Researcher: The target is MoaD, the small subunit of molybdopterin synthase from Gordonia: MADESTATPRPIPINVRYFAAIADATGCRTETLDVASATVGGLRTAIGDRHGSRAGDLAQLCSVLSGDEMLRDADAAVGGEVDLLPPFAGG

The starting design is a 94-residue minibinder: SLNVKSLDEILEAVKKYVKELPKYVRFPGQGVVPGKPAAKKESDYLMELFLDEENGSVIMKVRDEKGEVHIVQLPASPEEMEKLKEEARRIVNQ

This is the structural model for those sequences.
């Protein structure tokens, strides 16, 4: 029998940097966010859960820079450090 | 402090970084890093250029001397995007 308690997955810490409107919506420029799944979808859900529906809705529109990739698909895996960039609104 | 307001300024910054610090520059999604990488983690790169073709924008991510990250995001037409890809490849392949 396995001796390790794995019945409930541990949250995964991700260091997040927020830019532009998403920084305003969350009220911070950077934080460590514990996610249930290390994916774009898991990240966006965790933002909404922590910061409210405005931040969560904006996070759904953000591109996620992770490593050398710019990701938008909810199932895409993310690394331990990410940047969130809302769509360019123009000046 | 990062003060870039145009795609021409982005290209000049890219050329300078590639000339002076090629191991610390990369073009994510474009496949080729100038020179041999000295950086082992994403946090070790000093300049990264992302081309967001879906939204028609260019993103330059710069890490300053204090280690803080700055991002410039500028719009680019499809024609400007292709020009940037060509210049990036030319710079890398030298």
């Amino acid at each position: 029998m396995a001796d390790e308690s794995t019945a409930t997955p541990r949250p995964i810490p991700i260091n997040v940097r927020y830019f532009a409107a998403i920084a305003d919506a969350t009220g911070c420029r950077t934080e460590t966010l514990d996610v249930a799944s290390a994916t774009v979808g898991g990240l966006r859900t965790a933002i909404g859960d922590r910061h409210g529906s405005r931040a969560g809705d904006l996070a759904q529109l953000c591109s996620v820079l992770s490593g050398d990739e710019m990701l938008r698909d909810a199932d895409a895996a993310v690394g331990g450090e990410v940047d969130l960039l809302p769509p360019f609104a123009g000046g | 402090s990062l003060n870039v307001k145009s795609l021409d300024e982005i290209l000049e910054a890219v050329k300078k970084y590639v000339k002076e610090l090629p191991k610390y520059v990369r073009f994510p999604g474009q496949g080729v890093v100038p020179g041999k990488p000295a950086a082992k983690k994403e946090s070790d790169y000093l300049m990264e250029l992302f081309l967001d073709e879906e939204n028609g924008s260019v993103i330059m991510k710069v890490r300053d001397e204090k280690g803080e990250v700055h991002i410039v995001q500028l719009p680019a037409s499809p024609e400007e995007m292709e020009k940037l890809k060509e210049e990036a490849r030319r710079i890398v392949n030298q």

Where do they meet?

Modeller: Mostly on the target's strands. Its Phe19, Leu65, Met70 and Leu85, with Phe88 in a loop, offer a hydrophobic surface to the binder's Phe50, Ile59, Val69, Ile71 and Pro75. The target's charged residues at the site include Arg17, Asp68, Arg72, Glu81 and Asp83. All structures and effects here come from a model's prediction of the interface, not from measurement.

Researcher: Each round mutates the best binder so far, the template. What does Lys40 to Leu do?

Modeller: It is predicted to be harmless, with no gain either. Neither side chain makes steady contact with the target from this loop. The starting design remains the template.

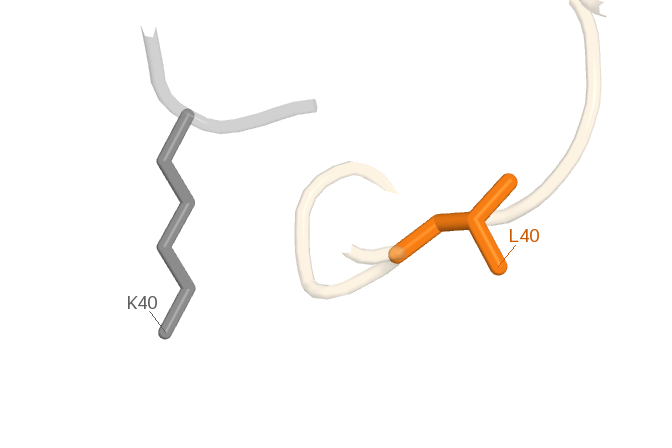
Lys40 to Leu, with the old binder laid onto the new pose, the old side chain gray and the new orange; target residues, blue in close-ups, are too distant to appear. Dashes in these pictures mark polar contacts in a single prediction; the description keeps to bonds found in a majority of the models.

Researcher: And Gln30 to Leu, Gly31 to Asp and Lys66 to Asn together?

Modeller: The variant ranks about level, so the template stays. All three are loop positions with no lasting hold on the target, before or after. Binder Phe50 and Asn55 gain contacts with target Asp68 and Arg72 respectively, to no evident benefit.

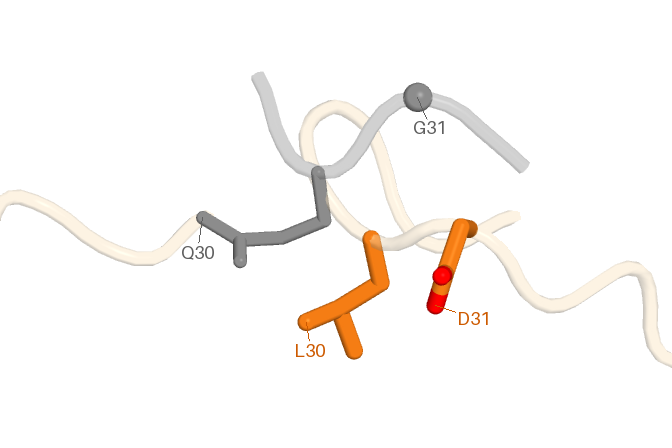
Gln30 to Leu and Gly31 to Asp, with no target residue near enough to draw.

Researcher: What about Val62 to Thr, in the second strand?

Modeller: That is expected to enhance affinity, and it enters the template. Neither residue engages the target, but the neighbouring binder Arg63 gains a salt bridge with target Glu81. Threonine keeps valine's strand-friendly branching, and may help indirectly by adjusting how the strand sits.

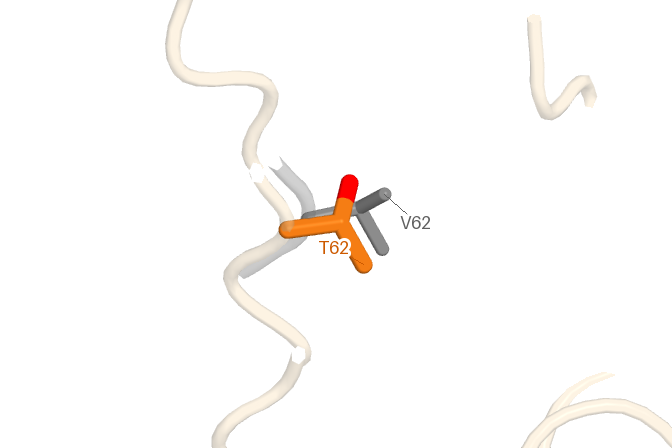
Val62 to Thr, with no target residue within drawing range.

Researcher: How does it take Glu42 to Asp, Ile59 to Trp and Val69 to Leu?

Modeller: It is far less likely to bind, by the model, and no reliable pose emerges. In the template, Ile59 rests on target Met70 and Leu85, Val69 on target Arg17 and Phe19, and Glu42 lies near target Glu81. Larger side chains could crowd the hydrophobic contacts, but no single mutation can be blamed. None is kept.

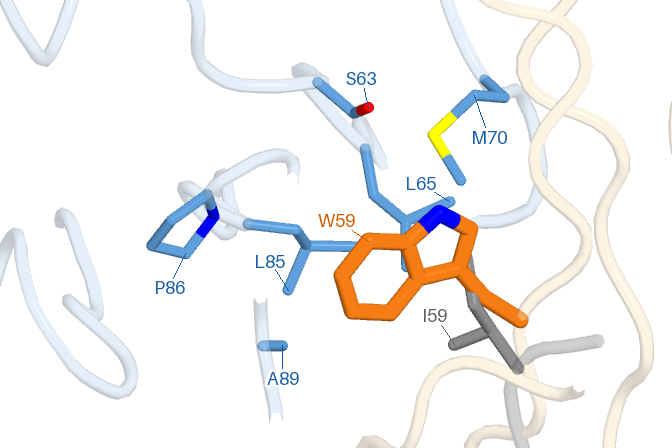
Ile59 to Trp, with target Ser63, Leu65, Met70, Leu85, Pro86 and Ala89.

Researcher: What happens with Lys61 to Arg?

Modeller: It ranks far lower and is dropped. Like lysine, arginine pairs with target Asp83 while sitting near the positive target Arg17. It also hydrogen bonds to the backbone of target Gly67, and binder Arg26 loses its own bond there. The bulkier group may disturb a tight arrangement, though these contacts hardly explain so large a fall.

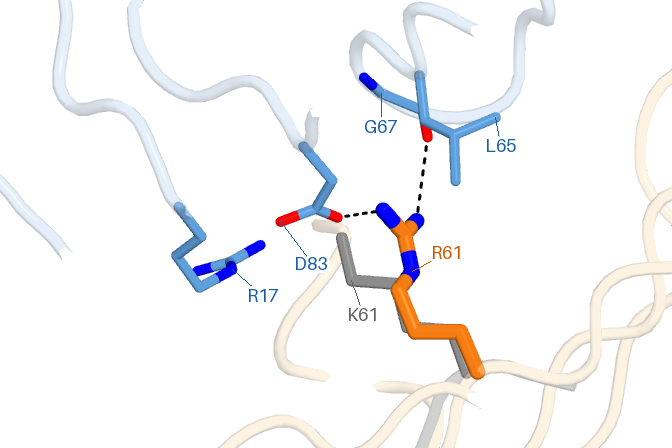
Lys61 to Arg, with target Arg17, Leu65, Gly67 and Asp83.

Researcher: Next is Pro28 to Tyr, with Phe50 to Ser and Ile59 to Ser.

Modeller: The set is predicted to be very harmful, and the template is unchanged. Pro28 normally touches target Asp68, Phe50 covers target Leu65, Asp68 and Met70, and Ile59 meets target Met70 and Leu85. The variant cannot be placed with confidence. Two small polar serines probably leave the hydrophobic surface uncovered, although the tyrosine may contribute.

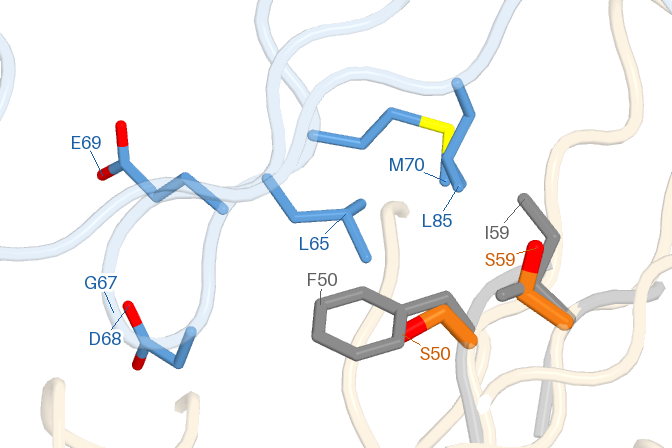
Phe50 to Ser and Ile59 to Ser, laid onto the earlier pose, with target Leu65, Gly67, Asp68, Glu69, Met70 and Leu85.

Researcher: What of Arg26 to Lys, Glu48 to Ser and Pro75 to Leu?

Modeller: Together they are expected to reduce affinity, so they are discarded. Arg26 bonds to the backbone of target Gly67 and lies against target Asp68, whereas lysine holds neither. Ser48 grazes target Asp68 instead of Gly67, and Leu75 still meets target Phe88. Binder Arg63 also loses its bridge to target Glu81. Weaker polar anchoring is a plausible cause, but the three effects are entangled.

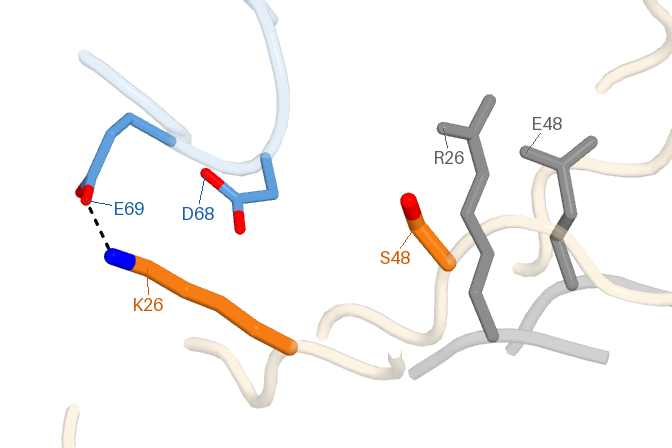
Arg26 to Lys and Glu48 to Ser, with the old binder laid onto the new pose, beside target Asp68 and Glu69.

Researcher: And Glu48 to Gly alone?

Modeller: It ranks lower, and the template keeps glutamate. That side chain only brushes target Gly67, yet with glycine the binder also loses contacts from Arg26 to target Gly67, Pro28 to target Asp68 and Ile59 to target Met70. Glycine's flexibility may loosen the first strand and its surroundings.

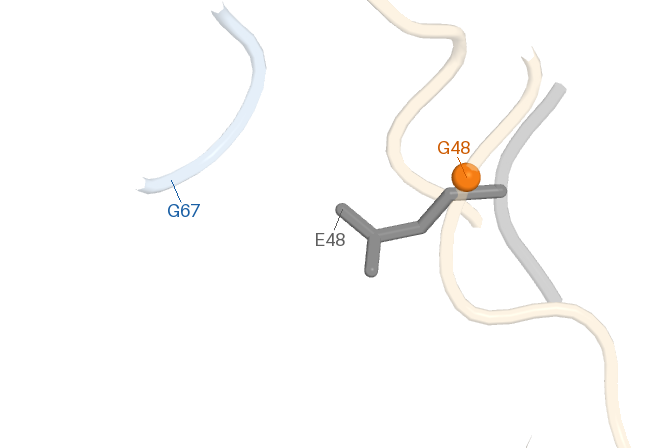
Glu48 to Gly, with target Gly67.

Researcher: What does Val69 to Glu do in the third strand?

Modeller: It is expected to reduce affinity sharply and is not kept. Valine lies against target Arg17 and Phe19, while glutamate yields no dependable pose. A carboxylate could in principle pair with that arginine, but the position seems to need nonpolar contact more.

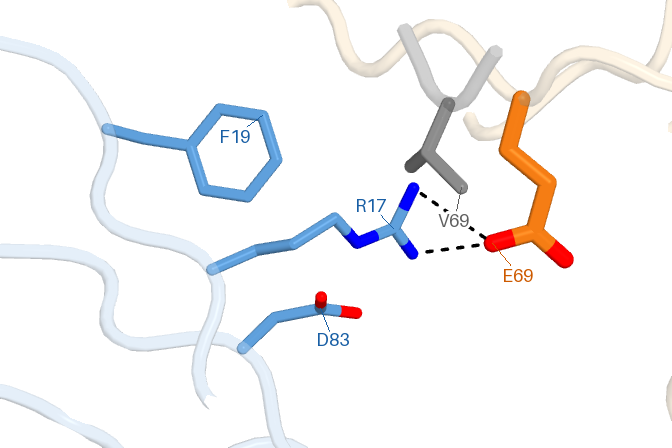
Val69 to Glu, with target Arg17, Phe19 and Asp83.

Researcher: And Ile71 to Lys, along the same strand?

Modeller: By the model, that variant is much less likely to bind, so isoleucine stays. It nestles against target Phe19 and Leu85, and with lysine the binding mode becomes uncertain. Burying a charge there probably costs more than the nearby target Asp83 can repay.

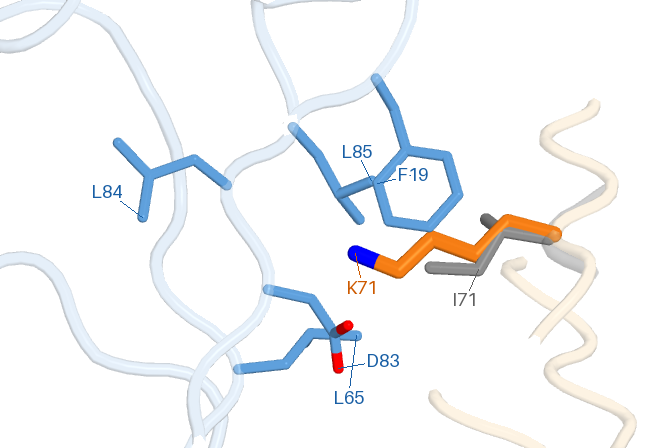
Ile71 to Lys, laid onto the earlier pose, with target Phe19, Leu65, Asp83, Leu84 and Leu85.

Researcher: How about Phe50 to Gly, Asp52 to Ile and Pro75 to Gln?

Modeller: The combination ranks far below the template and is set aside. It removes the ring covering target Leu65, Asp68 and Met70, and replaces the aspartate on target Met70 and the proline on target Phe88. No trustworthy pose remains. This is the second large predicted loss involving Phe50, which suggests the ring matters, though neither round isolates it.

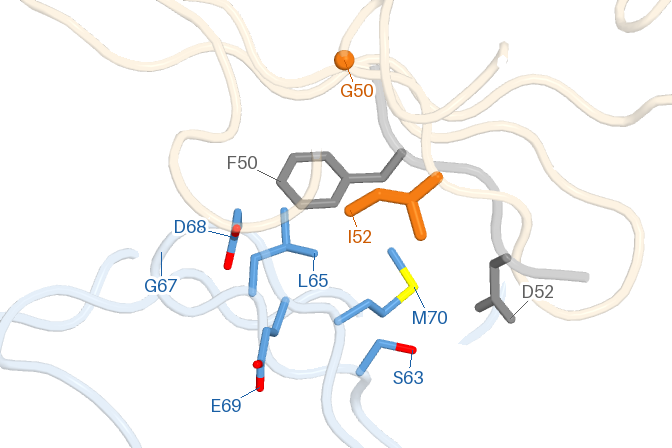
Phe50 to Gly and Asp52 to Ile, laid onto the earlier pose, with target Ser63, Leu65, Gly67, Asp68, Glu69 and Met70.

Researcher: What does Pro75 to Leu do by itself?

Modeller: It is predicted to be harmful, so proline is retained. The contact with target Phe88 fades, as does binder Arg26's bond to target Gly67. Leucine does reach Phe88 in the earlier triple mutant, which also ranks lower, so proline's rigid shape may matter more than simple contact.

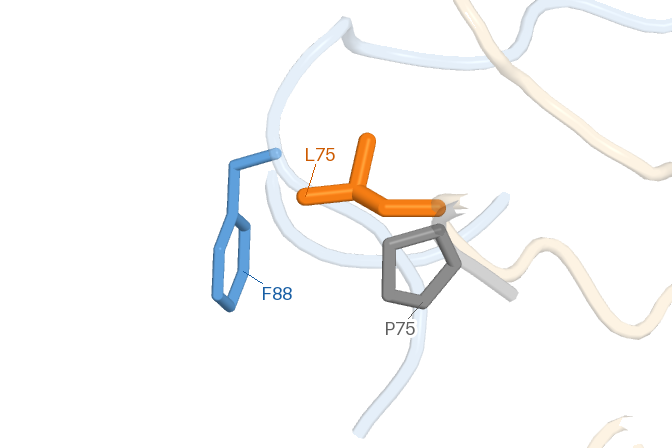
Pro75 to Leu, with target Phe88.

Researcher: And Lys61 to Tyr?

Modeller: Expected affinity falls steeply, and the template stands. Tyrosine cannot reproduce lysine's salt bridge with target Asp83, and the pose is no longer well defined. Since arginine keeps that bridge and also ranks far lower, the position seems to want a slim side chain as well as a positive one.

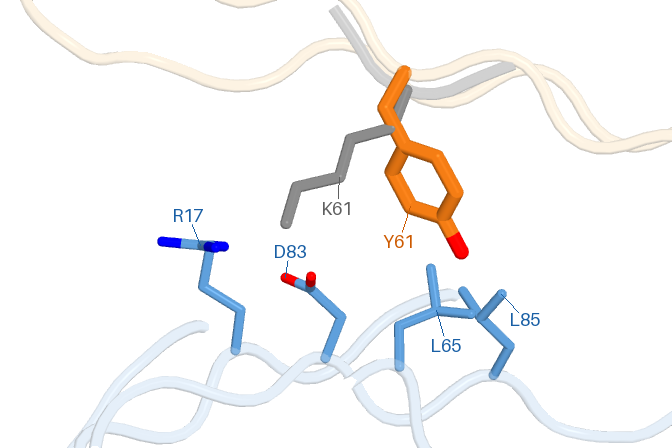
Lys61 to Tyr, laid onto the earlier pose, with target Arg17, Leu65, Asp83 and Leu85.

Researcher: What comes of Glu9 to Asp, Gln30 to Leu and Glu48 to Arg?

Modeller: This variant is more likely to bind, by the model, and all three join the template. Where Glu48 hardly reaches the target, Arg48 lies against target Gly67, hydrogen bonds to its backbone and forms a salt bridge with target Asp68. Binder Arg26 trades its Gly67 bond for another bridge to Asp68. Positions 9 and 30 stay off the interface, so a positive charge suiting this acidic loop is the likeliest explanation, though Arg48 is not tested alone.

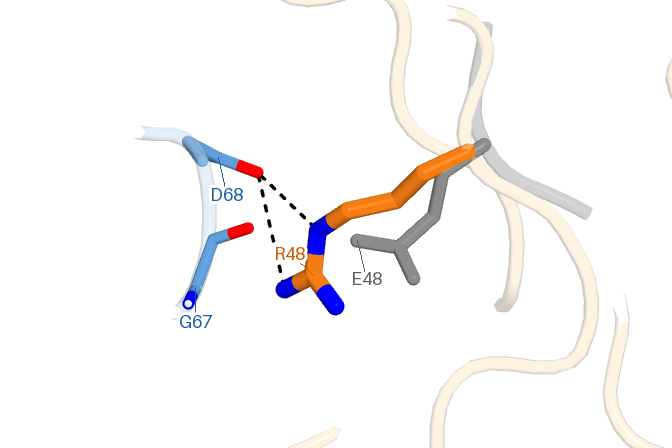
Glu48 to Arg, with target Gly67 and Asp68.

Researcher: What about Ala88 to Val, in the binder's second helix?

Modeller: It is predicted to be helpful and is carried forward. Neither residue has a steady contact with the target, and the interface contacts offer no explanation.

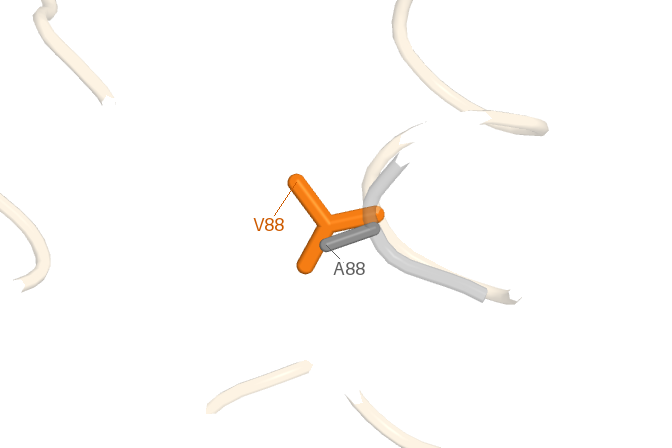
Ala88 to Val, with no target residue close enough to show.

Researcher: And Pro28 to Glu, Arg48 to Tyr and Arg63 to Asn?

Modeller: They rank much lower, and none is adopted. Tyr48 still lies on target Gly67 and Asp68, but without the hydrogen bond or salt bridge. Glu28 only skims that aspartate, bringing a like charge, and Asn63 gives up the bridge to target Glu81. Poorer charge matching probably underlies the loss, with each mutation's share unknown.

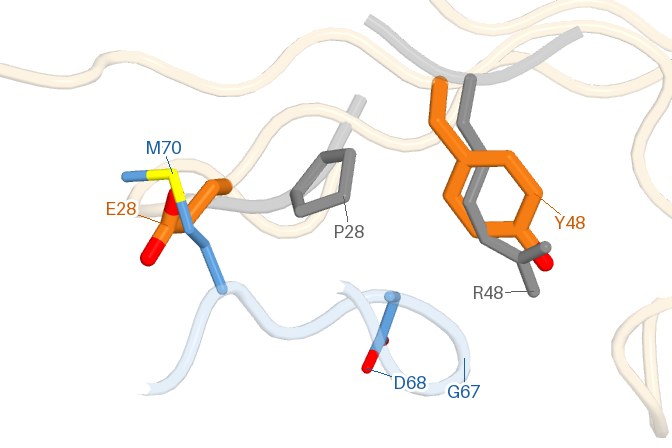
Arg48 to Tyr and Pro28 to Glu, with target Gly67, Asp68 and Met70.

Researcher: What does Glu42 to Leu do?

Modeller: It is expected to reduce affinity greatly, so glutamate stays. Glu42 sits at the fringe of target Gly67 and Glu81. Leucine settles against Gly67, while binder Arg48 loses its packing on target Gly67 and Asp68, and binder Gln73 its contact with target Leu85. The leucine may displace a more useful neighbour.

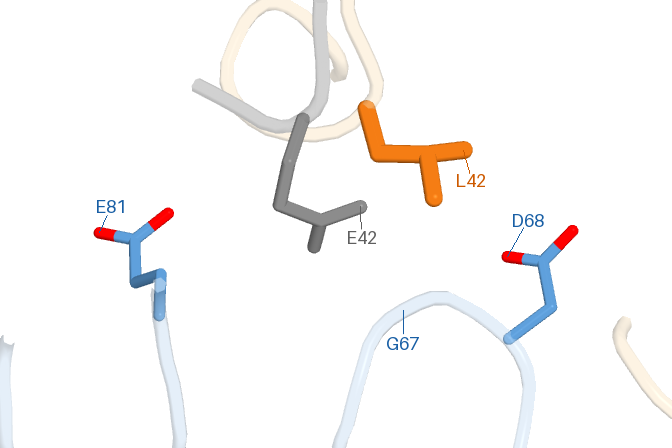
Glu42 to Leu, with target Gly67, Asp68 and Glu81.

Researcher: Which design comes out best overall?

Modeller: The one carrying Glu9 to Asp, Gln30 to Leu, Glu48 to Arg, Val62 to Thr and Ala88 to Val. It ranks far higher than the start, with a confidently predicted interface: SLNVKSLDDILEAVKKYVKELPKYVRFPGLGVVPGKPAAKKESDYLMRLFLDEENGSVIMKTRDEKGEVHIVQLPASPEEMEKLKEEVRRIVNQ

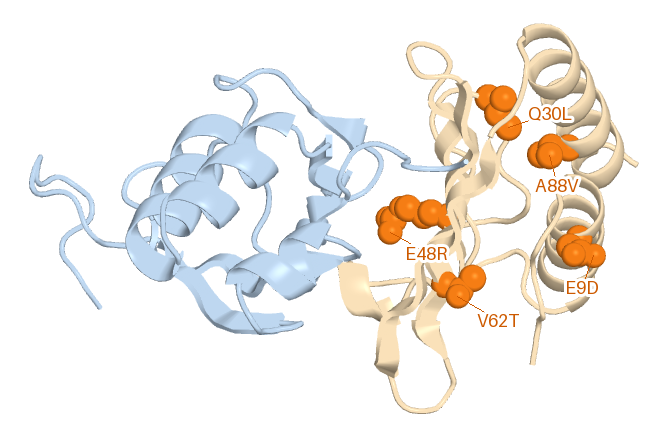
The final complex, with the target pale blue, the binder pale orange and side chains that differ from the start as orange spheres.

Researcher: So what does this target want from a binder?

Modeller: The predictions favor hydrophobic cover for its strands: binder Phe50 over target Leu65 and Met70, Ile59 and Ile71 on target Leu85, Ile71 also on target Phe19, and Val69 against target Arg17. Binder Gln73 and a rigid Pro75 meet target Phe88.

Around that, they favor matched charges: binder Arg26 and Arg48 at target Asp68, Lys61 at target Asp83, Arg63 at target Glu81, and Asp52 and Glu54 at target Arg72. Support is firmest for binder Lys61, Val69, Ile71, Pro75 and Glu42, each changed alone. Thr62 and Val88 appear to help without touching the target.

They argue against charges at binder positions 69 and 71, bulkier residues at 61, glycine at 48, leucine at 42 or 75 and, less certainly, shrinking Phe50 or resizing Ile59.